# Changing a minibinder against a bacterial gamma carbonic anhydrase family protein

The target was a bacterial protein of the gamma carbonic anhydrase family.

Target sequence: MSGFWIHESAVVIGDVSLADDVSVWPTAVIRGDVERIVIGARSNVQDGAVIHADPGKPTIVGEDCVIGHRAVVHGTILEDGVLVGMGAILLNNVRVGAGKHHRGQARW

Starting binder sequence: SGAWEVYPLPGGAAVALKGPVAEDPEIRELMRRAQAASPEEQPAILEELRARAREHRDDPEPWVLIIFMPAPNQ

Modelled complex:
């Protein structure tokens, strides 16, 4: 049986889609209250990370992604296999593909 | 309203609700429709569900809608 795991100290609000083997770690915040948040299979949202979105700009995290400690992912599309480094800040209208550098505002 | 309401769907998906959306009669009707629907029909019903849940954005209590979509093991 597959599923997802959300630590009791994490906050999940609003419209959030989670797939198999997703994990959400202590103090992470996922807010789908303005626009939907989608997290693909086997991705993790690590301690203190914040995932949100703006109207019309959903955040979509692909499969096998890592959202590092205290990263901010906002209105962003992450393709499969992306590693977002600790403390990175990704803002609206960013699309990040595998192999791109993930510090600050990422482009490709 | 403090407890999770969990709705397994045909095909292995599920919906979990908490807060005011869990007590919303229109959402409960949508969930009955989704549970009776084929997997082909589910996406449209889930879209209606998401639209209706968002009408709770101004409620004083937080709302939670988690859609679980199992990945096919291929």
């Amino acid at each position: 049986m597959s599923g997802f795991w959300i630590h009791e100290s994490a906050v999940v609000i609003g419209d959030v889609s989670l797939a198999d083997d997703v994990s959400v770690w202590p103090t992470a915040v996922i807010r789908g209250d303005v626009e939907r948040i989608v997290i693909g299979a086997r991705s993790n949202v690590q301690d203190g990370a914040v995932i949100h979105a703006d109207p019309g700009k959903p955040t979509i995290v692909g499969e096998d992604c890592v959202i590092g400690h205290r990263a901010v992912v906002h209105g962003t599309i992450l393709e499969d296999g992306v590693l977002v480094g600790m403390g990175a800040i990704l803002l609206n209208n960013v699309r990040v593909g595998a192999g791109k550098h993930h510090r600050g505002q990422a482009r490709w | 309203s403090g407890a999770w309401e969990v709705y397994p769907l045909p095909g292995g998906a599920a919906v979990a609700l908490k807060g005011p959306v869990a007590e919303d009669p229109e959402i409960r009707e949508l969930m009955r429709r989704a549970q009776a629907a084929s997997p082909e029909e589910q996406p449209a019903i889930l879209e209606e569900l998401r639209a209706r849940a968002r009408e709770h954005r101004d409620d004083p209590e937080p709302w939670v809608l988690i859609i679980f979509m199992p990945a096919p093991n291929q």

Nothing was measured at the bench; all structures and effects on binding were predicted by a model.

## The helix and sheet facing target D15 and F4

Per the model, the binder change R50L probably impaired recognition of the target. In the starting design, R50 reached from helix 2 to form a salt bridge with target D15, and also lay against target R36 despite their like charges. With leucine, the binder had no reliable placement. The bridge was probably worth more than any relief from repulsion, and R50 stayed.

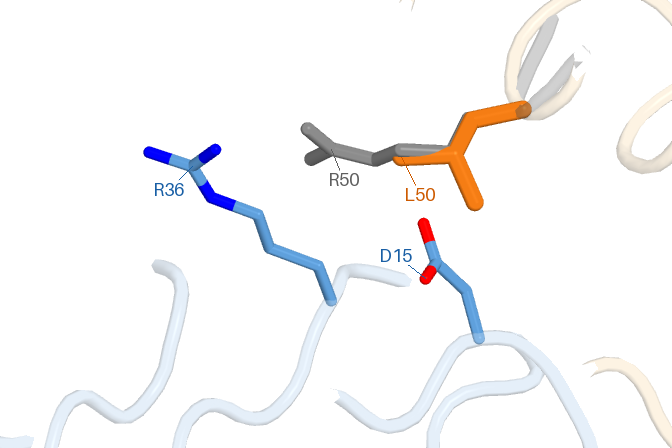
R50L is overlaid on the earlier design's pose beside target D15 and R36, with the old side chain gray, the new one orange and target residues blue. Throughout, dashed lines are the polar contacts of just the one model drawn; the text goes by what most predictions agree on, which may be fewer bonds.

If I had to sum up the prediction for A16Y, it would be far better. Alanine on binder strand 2 had made no steady contact, whereas tyrosine reached target F4. Pairing the two aromatic side chains apparently outweighed the loss of a salt bridge between binder R54 and target E35. This mutant became the working design.

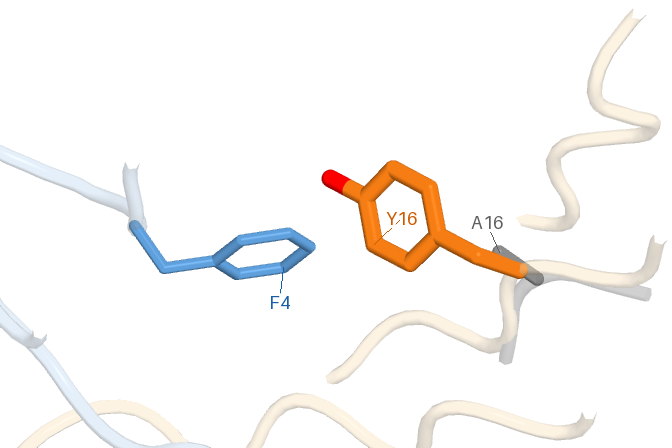
A16Y is shown with target F4.

The Y16M mutant was compared with the working design, and its predicted binding was judged far worse. Methionine still touched target F4 and added target M1, while binder P62 lost contact with target I13. I suspect a flexible chain was a poor substitute for a flat ring against F4. Tyrosine was retained.

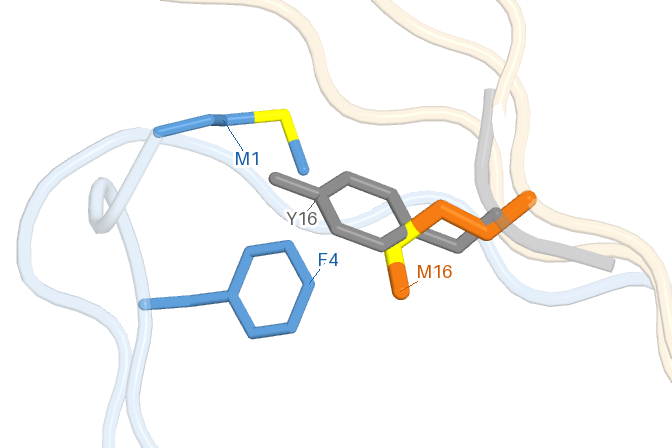
Y16M is shown with target M1 and F4.

Given R50M, predicted binding dropped sharply. In the working design, the arginine made a hydrogen bond to target S17 as well as its bridge to target D15. Methionine offered length without the charge or hydrogen-bond donors, and, as with leucine, the model could not place the binder with confidence.

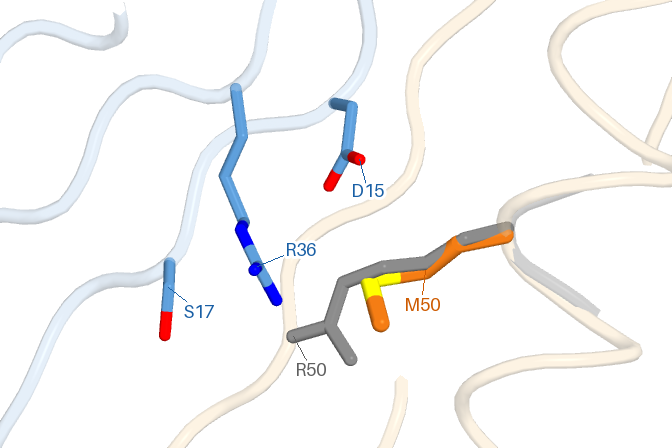
R50M is shown with target D15, S17 and R36.

## The paired strand and the loop beyond it

The I67V mutant was set against the working design, and its computed binding was inferior. This strand 3 position kept its backbone hydrogen bonds to target V16 and L18, but binder L65 no longer rested on target D15. The smaller side chain may have shifted the packing along an otherwise intact strand pairing.

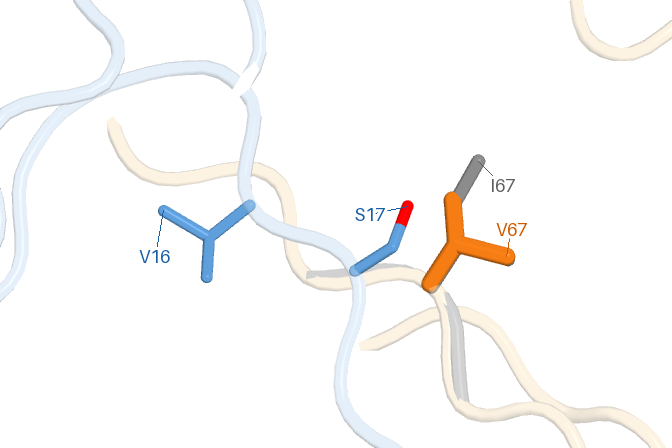
I67V is shown with target V16 and S17.

After R50A+L65V, predicted binding was far worse than that of the working design. Binder L65 had lain against target D15 and bonded through its backbone to target G14 and V16, while R50 had engaged target D15 and S17. No dependable pose emerged. That matched the other R50 replacements, so the part played by L65V remained unknown.

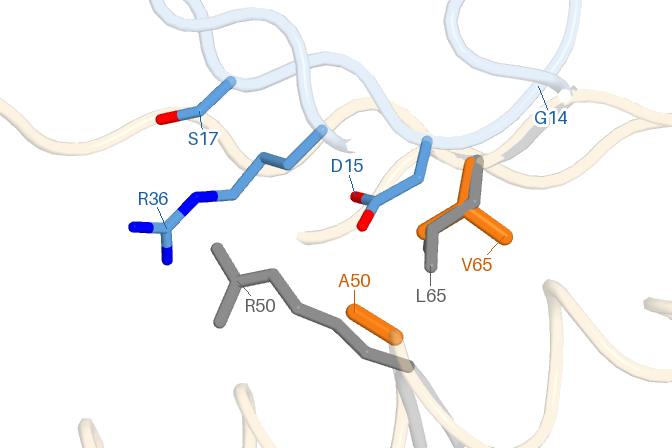
R50A+L65V is shown with target G14, D15, S17 and R36.

Per the model, V64A probably weakened recognition. Valine on binder strand 3 had leaned on target V12, whereas alanine touched target I13 instead. The lone methyl group presumably buried less nonpolar surface, and the change was not kept.

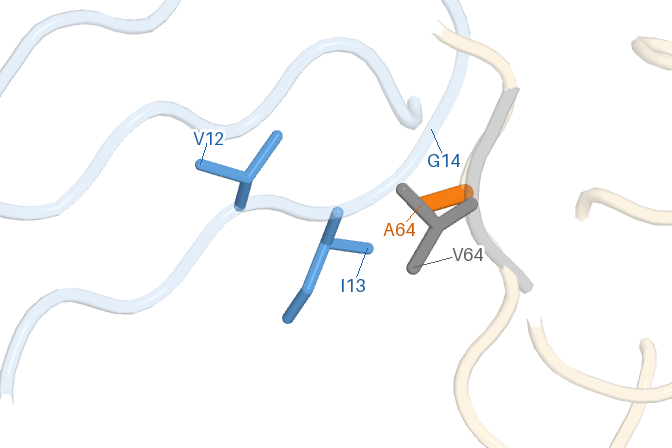
V64A is shown with target V12, I13 and G14.

In a word, the prediction for P70H+A71K was better. In the loop after strand 3, proline had only grazed target D20, but histidine lay against it and made a hydrogen bond. Lysine preserved the backbone hydrogen bond from binder position 71 to D20. Nearby, binder I67 gained contact with target S17, and binder M69 with target S17 and L18. The whole segment seemed better seated, though neither change was tested alone. Both entered the working design.

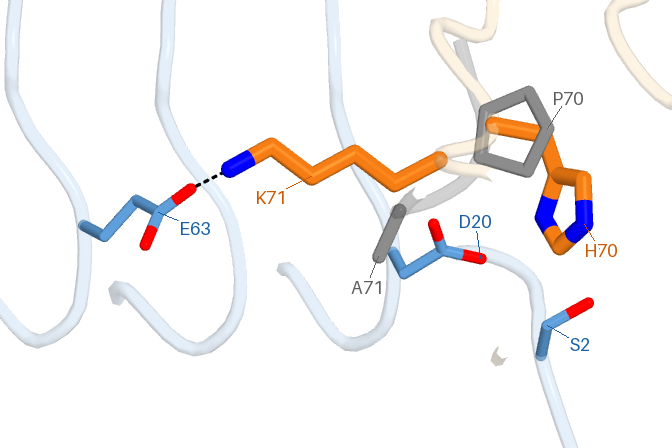
P70H+A71K is shown with target S2, D20 and E63.

When I66L+F68L was weighed against the working design, its modelled binding was judged worse. On strand 3, L66 kept target F4 and L18 but lost V12, and L68 kept target G3, F4 and A19 but lost S2 and D20. Binder L65 also left target D15, and binder K71 lost its backbone bond to D20. Both positions remained hydrophobic, which suggested that shape mattered here.

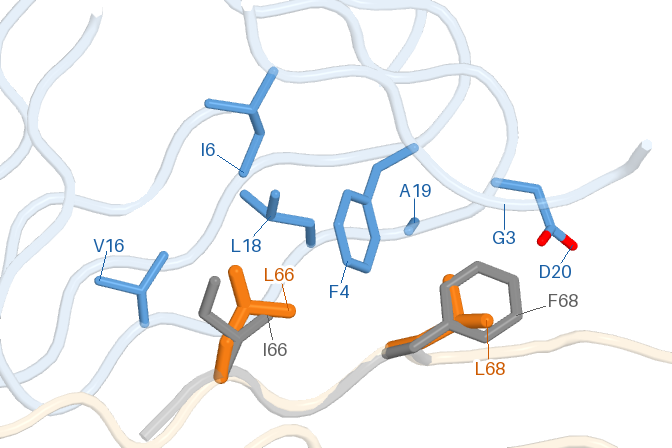
I66L+F68L is shown with target G3, F4, L18, A19, D20 and their neighbours.

With I67L+H70N, expected binding fell. Leucine reproduced the contacts of binder I67, but asparagine only brushed target S2 and D20, without the hydrogen bond histidine had made. Binder M69 lost its packing against target S17 and L18, as did binder L65 against target D15. A looser loop was a plausible cause, but the strand change could also have contributed.

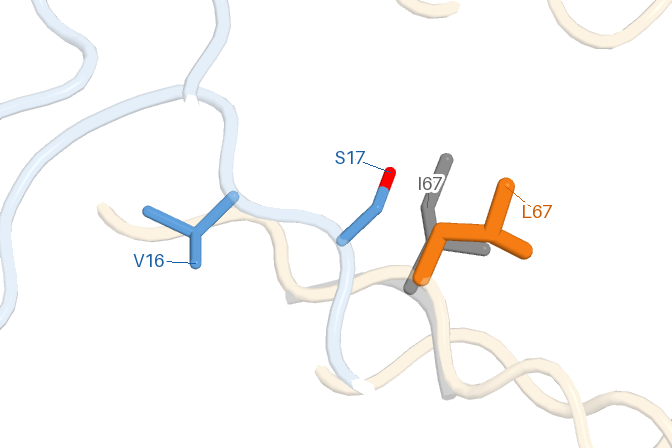
I67L is shown with target V16 and S17.

## The ends of strand 3 and the neighbouring strands

Set against the working design, W63E+F68Y was far inferior in predicted binding. In the loop before strand 3, glutamate kept the backbone bond to target G14 but lost the tryptophan's packing against target G14 and D15. It also brought a negative charge near D15. Tyrosine gave up target S2 while adding hydrogen bonds to target D20 and the backbone of target G3. I would suspect the glutamate, although the two changes were not separated.

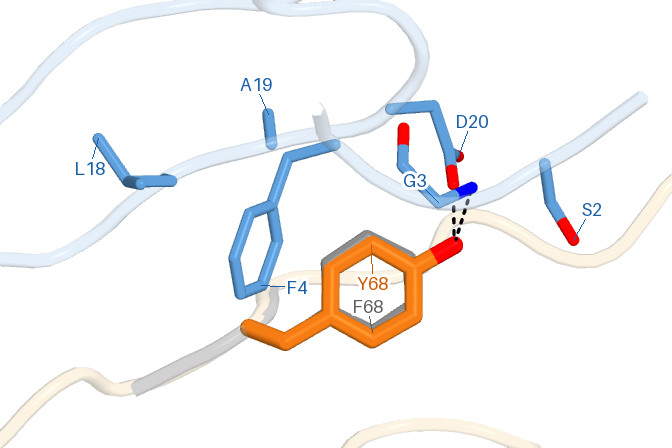
F68Y is shown with target S2, G3, F4, L18, A19 and D20.

According to the model, V6T+W63F probably enhanced recognition. Binder position 6, on strand 1, had no steady target contact before or after. Phenylalanine kept both the backbone bond and the packing with target G14 but no longer touched D15, while binder V64 moved from target V12 to I13. These contacts did not readily explain the gain. Both changes were carried into the working design.

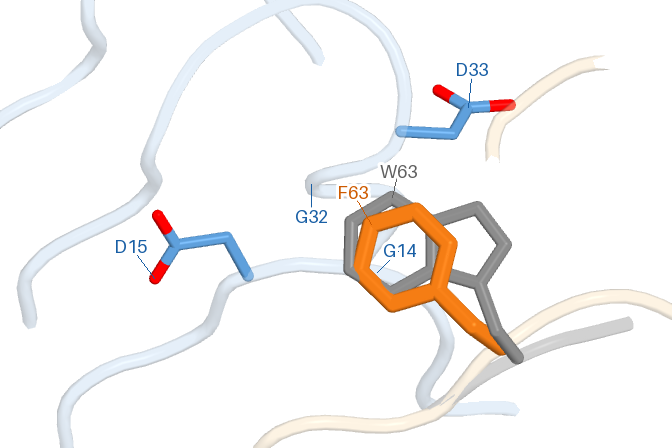
W63F is shown with target G14, D15, G32 and D33.

My one word for the predicted effect of E5R would be neutral. Neither side chain at this strand 1 position engaged the target consistently, which was probably why reversing the charge mattered so little. The working design kept E5.

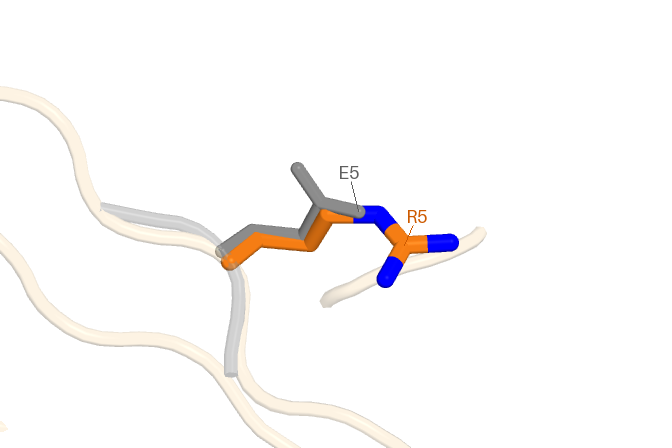
E5R is shown, with no target residue close enough to be drawn.

The F68H mutant was compared with the working design, and its computed binding was judged equivalent. Histidine stayed against target G3 and F4, exchanging the packing against target A19 and D20 for a hydrogen bond to D20. Binder H70 also gained packing against D20. The gains and losses seemed to cancel, and F68 stayed.

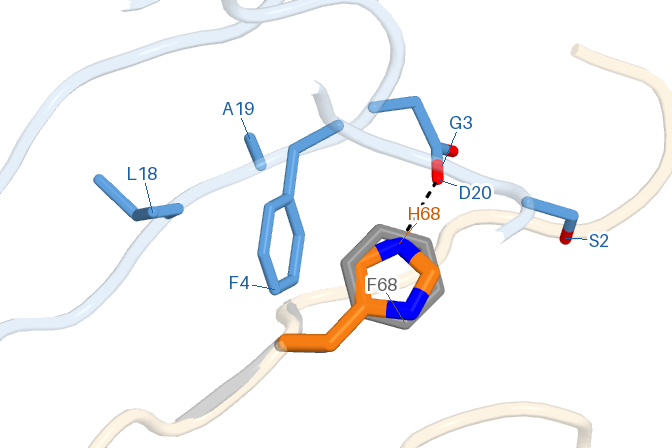
F68H is shown with target S2, G3, F4, L18, A19 and D20.

Given Y16L+H70P, modelled binding dropped steeply. Leucine still reached target F4, but without an aromatic ring. Proline lost the hydrogen bond to target D20, and the contacts that binder I67 and M69 had gained around target S17 and L18 disappeared. Earlier mutants gave reason to suspect both changes.

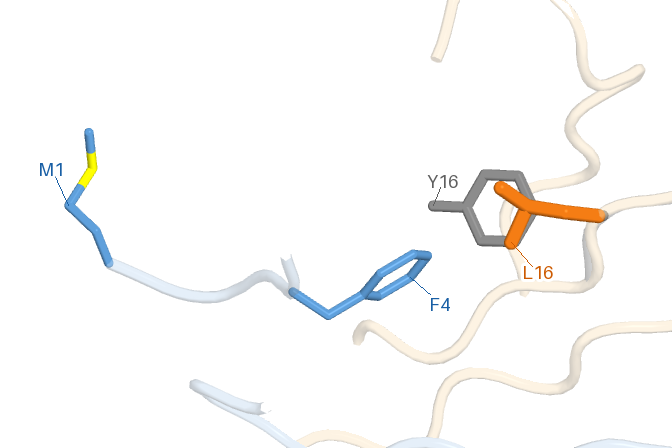
Y16L is shown with target M1 and F4.

Placed beside the working design, P10N+F68H was about indistinguishable in predicted binding. Binder loop position 10 made no steady target contact as either residue. H68 packed only against target F4 but again hydrogen-bonded to target D20, and binder H70 again settled against D20. Since F68H alone had been neutral, P10N appeared to add little.

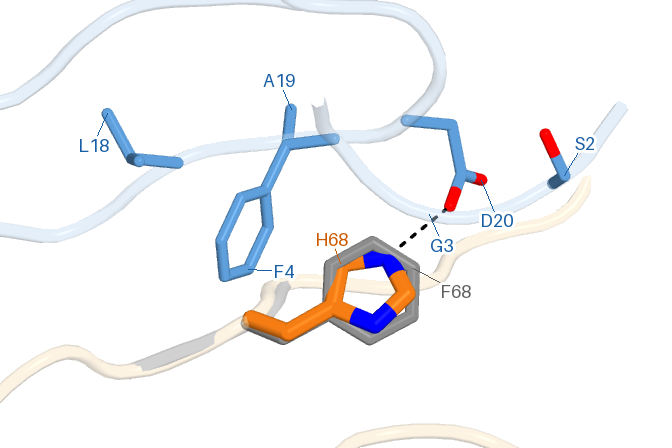
F68H, from P10N+F68H, is shown with target S2, G3, F4, L18, A19 and D20.

After A13G+F68H, expected binding was on par with that of the working design. Binder position 13, on strand 2, had no lasting target contact either way. H68 again met target F4 and bonded to target D20, while binder F63 gained packing against target D33 and binder H70 against D20. The added contacts brought no clear benefit, and neither change was kept.

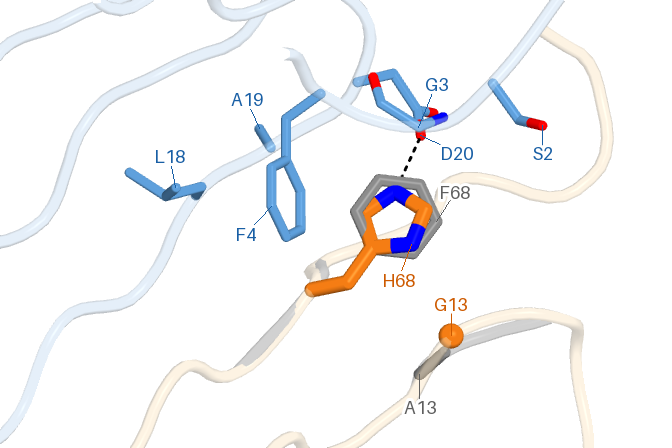
A13G+F68H is shown with target S2, G3, F4, L18, A19 and D20.

## The interface as a whole

The best design carried V6T+A16Y+W63F+P70H+A71K. Its predicted binding was far better than that of the start, and its interface was modelled with confidence.

Final binder sequence: SGAWETYPLPGGAAVYLKGPVAEDPEIRELMRRAQAASPEEQPAILEELRARAREHRDDPEPFVLIIFMHKPNQ

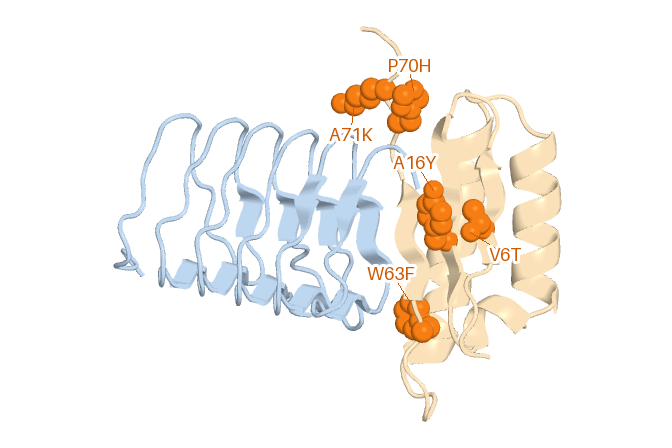
The final complex is shown with the target pale blue, the binder pale orange and the side chains that differ from the start as orange spheres.

The predictions favored a binder that paired its backbone, at positions 63, 65, 67 and 69, with target G14, V16 and L18. Along that stretch they preferred V64 and I67 to smaller side chains, and I66 with F68 to a pair of leucines. Histidine was tolerated at binder position 68, and an aromatic ring suited position 63 beside target G14.

Around that strand, the model favored tyrosine at binder position 16 against target F4, arginine at 50 against target D15, and the H70 and K71 pair beside target D20. Further salt bridges in the final model joined binder E47, R54 and K71 to target R36, D15 and E63, respectively, though none was tested in isolation. The predictions argued most strongly against replacing binder R50 with a nonpolar residue or Y16 with a nonaromatic one. Less certainly, because the evidence came from double mutants, they also argued against an acid at binder position 63 and against giving up the hydrogen bond from H70.